Design review of a minibinder against a Bacteroidota toxin

This site on a Bacteroidota toxin posed a problem of mixed chemistry. Its largely helical surface placed aromatic and aliphatic side chains right beside acidic and other polar groups, so a binder had to cover greasy patches without leaving their polar neighbours buried and unpaired.

Target sequence: MANYLLSKKATKDLSEIWNYTFDIWSETQADNYYMMLLDACQDISEKKIKGKKYPEIASTVLGARIGQHIVFYKWVSPSRIIVARILHSRMDLRNRILE

Starting design, 94 residues: NKEEEEKRAIIKFKLYIAHLLKKEDKDAYNAFMKIIELVYKGKDDEAAKLLTPETMKVAGKLYKASKQYEMLKEGEKLENKFAKKLVKLLKKYM

Predicted structure:
């Protein structure tokens, strides 16, 4: 069965995204965006969404753009991913991922 | 403030649970979401009345999933308190 696991940092990223969206837009928009990001993580694990390579970060890291964010992940088996980070697409990726 | 942080943590926790459970039996899903709400409100006796073999299967799946999902920082007040209450309720009525 295809599935995903959120790292501690990715879990915090997702929570901060919800908080920001709630503060700037609305609870409805925050809820919808939060669910879209989680559904995308599942879709990635099912190979319905294919990310691109990010070798400047690490050889095994892939990233998929979902809305205004990039879901950074790596495969740990043919049917399971670990989501490492969920970062805004305009962020300095080197600094944020190493943190 | 702390009350607002707890409200936000509950919302995010319920959204995550809804995401995990969207393919479960609808009646079992709805009953389990009610159990969560009642435990959050401190109405443990009312929550216990909703424990059935079906809701216990859902509870077991969520317990396993919650160990895999690292929401400790945002939901740890609820998750720690809720997980302890849920395990106690399950053991009492199993």

The starting binder engaged the target mainly through helix 1. Binder R8 lay against target W18 and F22 and formed a salt bridge with D23, while binder I11 also touched W18. Binder K12, L15 and H19 followed along the helix, and binder K22 paired with target D39. From helix 5, binder Y69 hydrogen-bonded to target Y34.

All structures and binding effects here were computed, and only experiments could confirm them. Each variant carried one mutation in the binder and was compared with the baseline, the best design up to that point.

Q68->L left predicted binding about the same. The glutamine, in a binder loop, had only grazed target L5, L6 and R80, and leucine made no lasting contact. There was apparently little to lose here in this pose, and the baseline was kept.

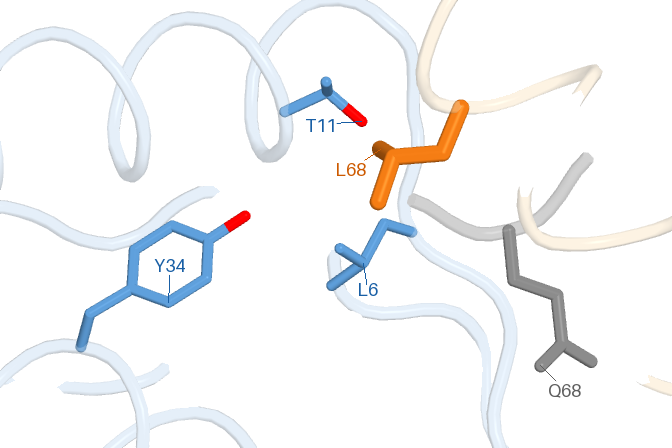
Q68->L near target L6, T11 and Y34, with the old binder laid onto the new pose, the old side chain gray, the new one orange and target residues blue. These views use one predicted model apiece and draw its polar contacts as dashes; the text goes by what most predictions agree on, which may be fewer bonds.

The K12->Y variant was predicted to bind much more weakly. In helix 1, the lysine had hydrogen-bonded to target S15 and N19, rested against S15, W18 and Y34, and made a further hydrogen bond with Y34 involving the backbone. With tyrosine, the complex could not be modelled reliably. A rigid ring probably could not replace a flexible chain that passed the aromatics and delivered an amine to polar partners.

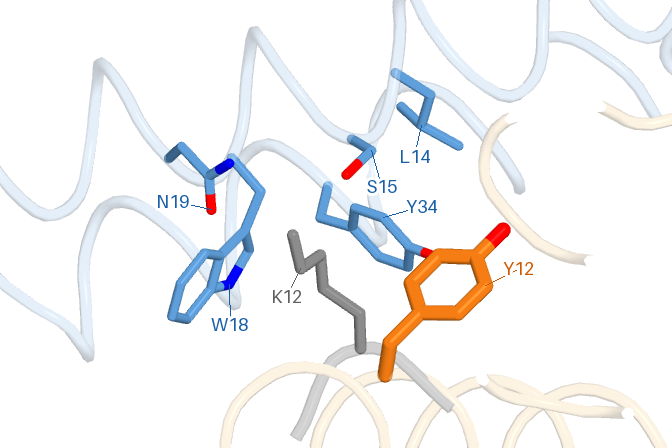
K12->Y laid onto the earlier design's pose, with target L14, S15, W18, N19 and Y34.

With Q68->V, the modelled interface was essentially unchanged. Valine brushed target L5 alone, where glutamine had also skimmed L6 and R80. One marginal arrangement had replaced another, and the mutation was not kept.

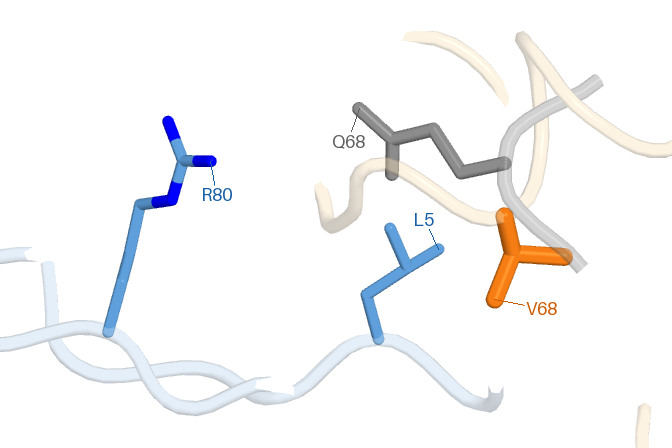
Q68->V beside target L5 and R80.

Q68->M likewise made no appreciable difference to predicted binding. The longer, flexible methionine settled against target L6 and T11, a firmer contact than the glancing ones of glutamine. That added packing brought no evident benefit, so glutamine stayed.

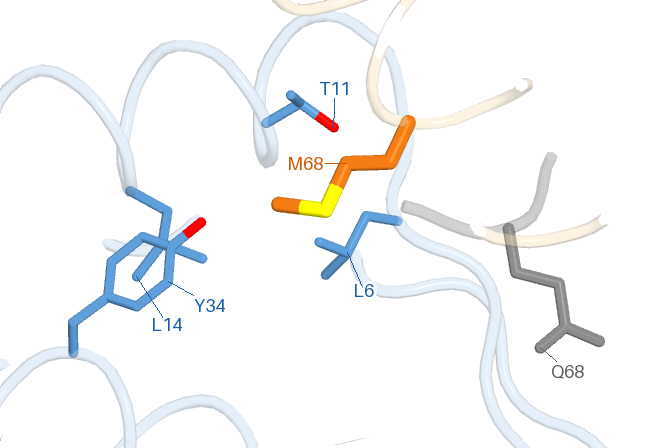
Q68->M with target L6, T11, L14 and Y34, the old binder laid onto the new pose.

The I11->M variant was predicted to bind about as well as the baseline. Methionine preserved this helix 1 position's contact with target W18 and also reached E27. Either nonpolar side chain seemed adequate against the tryptophan, and a thioether had little to offer a carboxylate. The starting design remained the baseline.

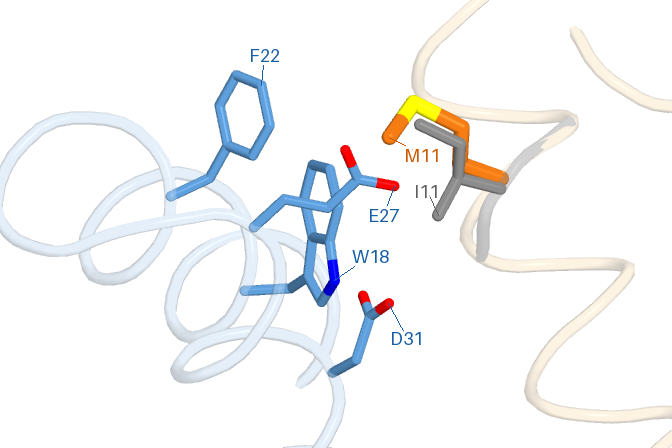
I11->M among target W18, F22, E27 and D31.

Y40->H was predicted to boost binding greatly. The tyrosine, in binder helix 2, had made no sustained contact with the target. Histidine nestled against target W18, E27 and D31 and hydrogen-bonded to D31. Its compact ring, able to donate a hydrogen bond, plausibly suited a spot where an aromatic surface met acidic side chains.

The pose also shifted. Binder Q68 gained a hydrogen bond to the backbone of target Y4, and binder K23 formed a salt bridge with target E46 while approaching the like charge of K48. The gain may therefore have reflected the new seating as well as the histidine's own contacts. This variant became the baseline, and H40 was carried forward.

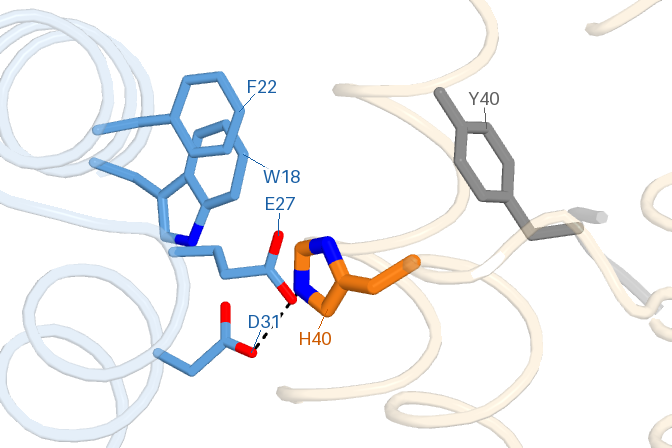
Y40->H with target W18, F22, E27 and D31, the old binder laid onto the new pose.

The modelled interface deteriorated sharply with A18->F. Like the alanine before it in binder helix 1, phenylalanine only skimmed target M35. Elsewhere, binder H19 lost its packing against target Y4, and binder K23 moved away from both E46 and K48. The ring seemed to disturb neighbouring contacts without earning any of its own.

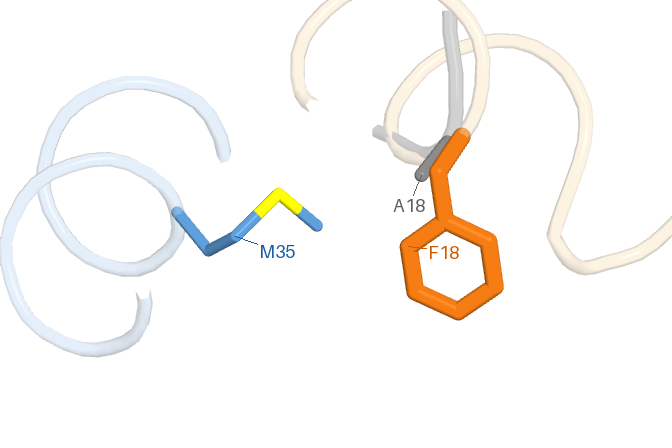
A18->F next to target M35.

K12->F was predicted to diminish binding severely. The lysine's hydrogen bonds and packing gave way to a faint touch on target Y34. The pose shifted, and binder R8 lost target W18, F22 and D23, which a new hydrogen bond from binder H19 to the backbone of target L38 did not offset. Both aromatic replacements had now fared poorly, suggesting that this position needed the lysine's slender shape, its amine, or both.

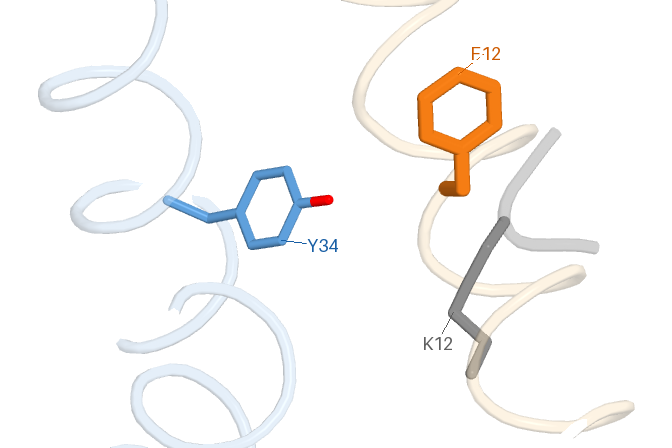
K12->F near target Y34, with the old binder laid onto the new pose.

For Y29->H, the prediction was far weaker binding. This tyrosine in binder helix 2 had only a fleeting contact with target M35, and histidine had no persistent one. Yet binder H40 lost its packing on target E27 and D31, along with its hydrogen bond to D31. The tyrosine may have helped position helix 2, since its direct contact was too slight to explain the loss.

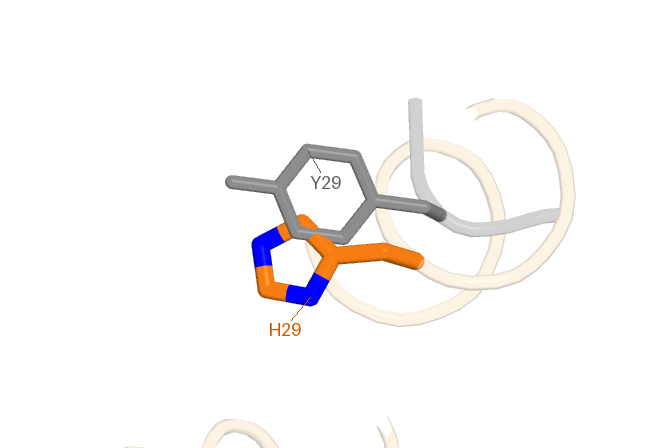
Y29->H, with the old binder laid onto the new pose and no target residue close enough to draw.

A18->W also caused the modelled interface to deteriorate greatly. Tryptophan did make real contact with target M35, which alanine had hardly reached. However, the pose shifted, binder H40 lost its packing on target E27 and its hydrogen bond to D31, and binder K23 lost its salt bridge to target E46. Taken with the phenylalanine result, this implied that a large ring here interfered with the seating of the whole binder.

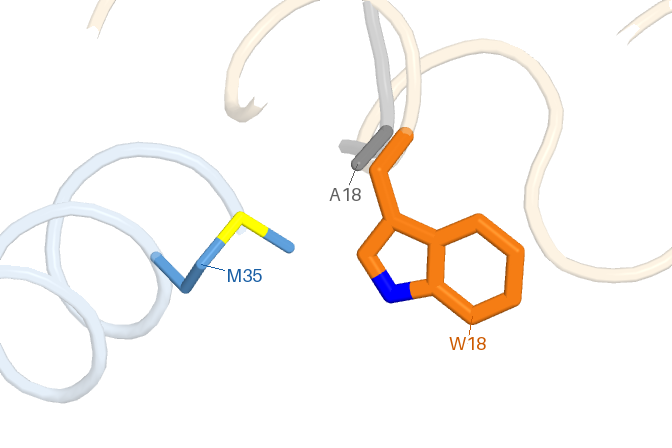
A18->W next to target M35.

The L15->F variant was predicted to bind far more weakly. Leucine had sat in the middle of the helix 1 binding face, against target D31, Y34 and M35, and phenylalanine yielded no dependable model of the complex. Both side chains are hydrophobic, so the likely problem was the size and flat shape of the ring.

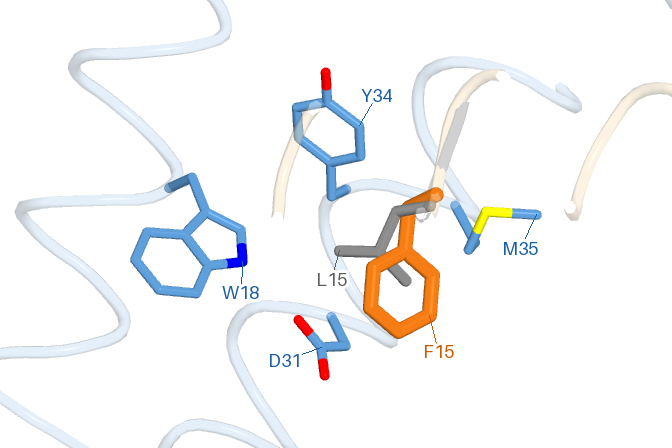
L15->F among target W18, D31, Y34 and M35.

Q68->V, now made on the baseline containing H40, was predicted to diminish binding substantially. In this pose, glutamine hydrogen-bonded to the backbone of target Y4 and L6 and lay against L5. Valine, with no side-chain amide, held no contact. Binder H19 also lost its packing on target Y4, and binder K23 its salt bridge to target E46. The same mutation had been neutral earlier, probably because the glutamine had not yet engaged the target's strand.

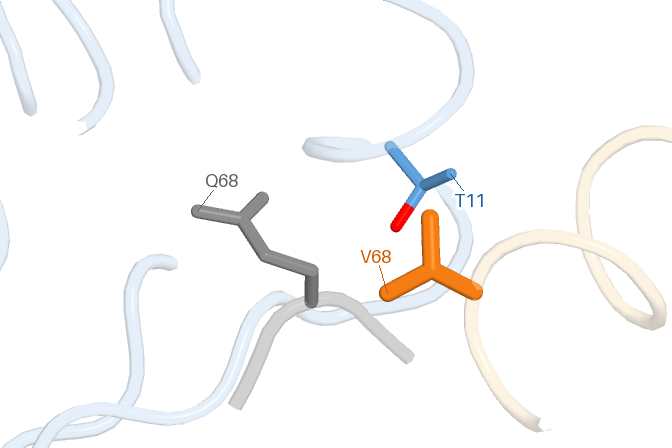
Q68->V near target T11, with the old binder laid onto the new pose.

With H19->N, predicted binding became much weaker. This helix 1 histidine had hydrogen-bonded to target Y4 and D39 while fitting against Y4, M35, L38 and D39. The asparagine variant could not be placed on the target with confidence. Asparagine can form hydrogen bonds too, but presumably lacked the reach and ring surface to serve both the polar and the nonpolar partners.

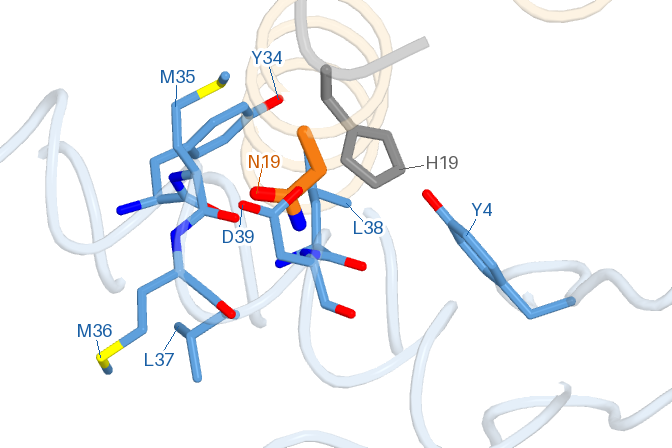
H19->N laid onto the earlier design's pose, with target Y4, Y34, M35, L38 and D39 among the residues drawn.

K12->Y, repeated on the baseline containing H40, was again predicted to bind far more weakly. The lysine had retained its contacts with target S15, W18, N19 and Y34, and tyrosine once more left the binding pose uncertain. The contacts added around helix 2 evidently could not compensate.

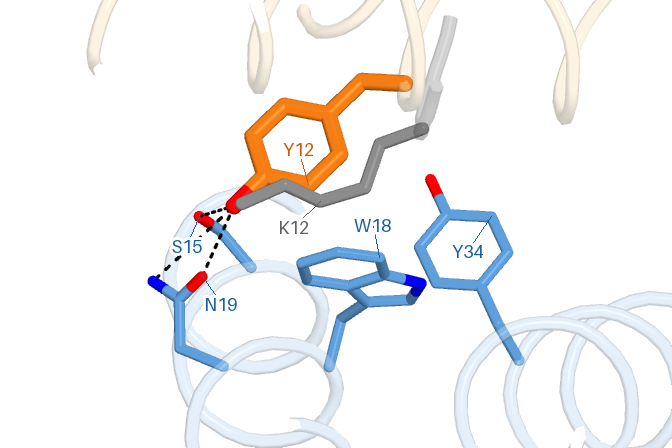
K12->Y with target S15, W18, N19 and Y34.

Y16->W was predicted to diminish binding by a wide margin. The tyrosine in binder helix 1 had leaned on target L38. Tryptophan kept that contact and added a hydrogen bond to target Y4, so the contacts did not explain the result. Tyrosine was retained.

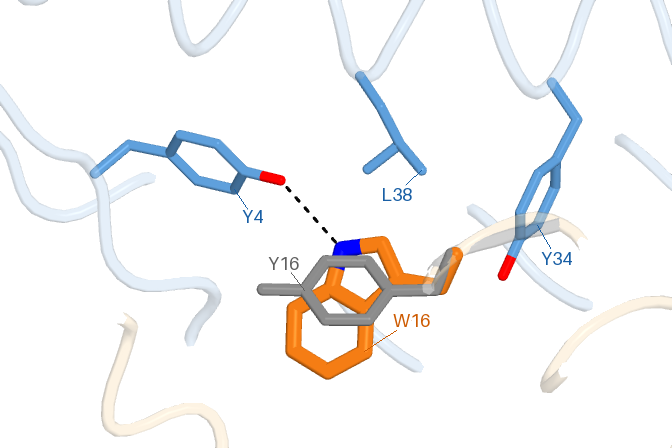
Y16->W with target Y4, Y34 and L38.

The modelled interface improved with K14->L. Neither lysine nor leucine at this helix 1 position made steady contact with the target. Elsewhere, binder E24 gained a hydrogen bond to the backbone of target M1, and binder A65 came to rest against M1. Binder K23 gave up its salt bridge to target E46, and binder Q68 its hydrogen bond to the Y4 backbone. The effect appeared indirect, perhaps arising because leucine favors helices and could improve the binder's internal packing. This variant became the baseline.

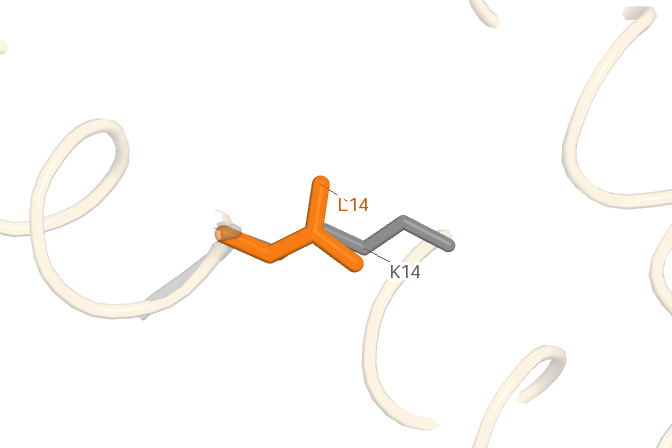
K14->L, with no target residue close enough to draw.

The best design overall combined Y40->H and K14->L. It was predicted to bind much more tightly than the starting design, and its interface was modelled with confidence.

Final design: NKEEEEKRAIIKFLLYIAHLLKKEDKDAYNAFMKIIELVHKGKDDEAAKLLTPETMKVAGKLYKASKQYEMLKEGEKLENKFAKKLVKLLKKYM

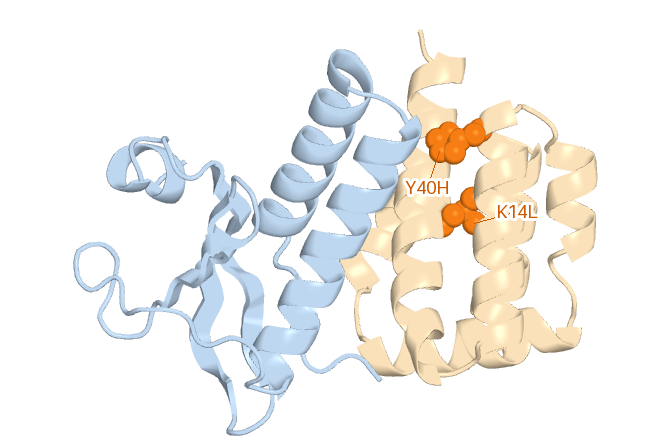
The whole final complex, with the target pale blue, the binder pale orange and the side chains that differ from the start as orange spheres.

For this target, the predictions favored side chains that combined packing with a well-placed polar group. Helix 1 carried the interface, with binder K12 reaching target S15 and N19 past W18 and Y34, binder L15 fitting against target D31, Y34 and M35, and binder H19 linking target Y4 and D39. Binder position 11 accepted isoleucine or methionine against target W18. Binder R8 and K22 supplied positive charge to target D23 and D39, although neither was varied.

Beyond that helix, the predictions favored histidine at binder position 40, hydrogen-bonded to target E27 and D31 in the final model, and glutamine at 68 to meet the backbone of target L6. They also preferred leucine at binder position 14, tyrosine at 16 and 29, and a small residue at 18. They argued against aromatic rings at binder positions 12, 15 and 18, against shortening H19 to asparagine, and against assuming that a position tolerant in one pose would stay tolerant in another.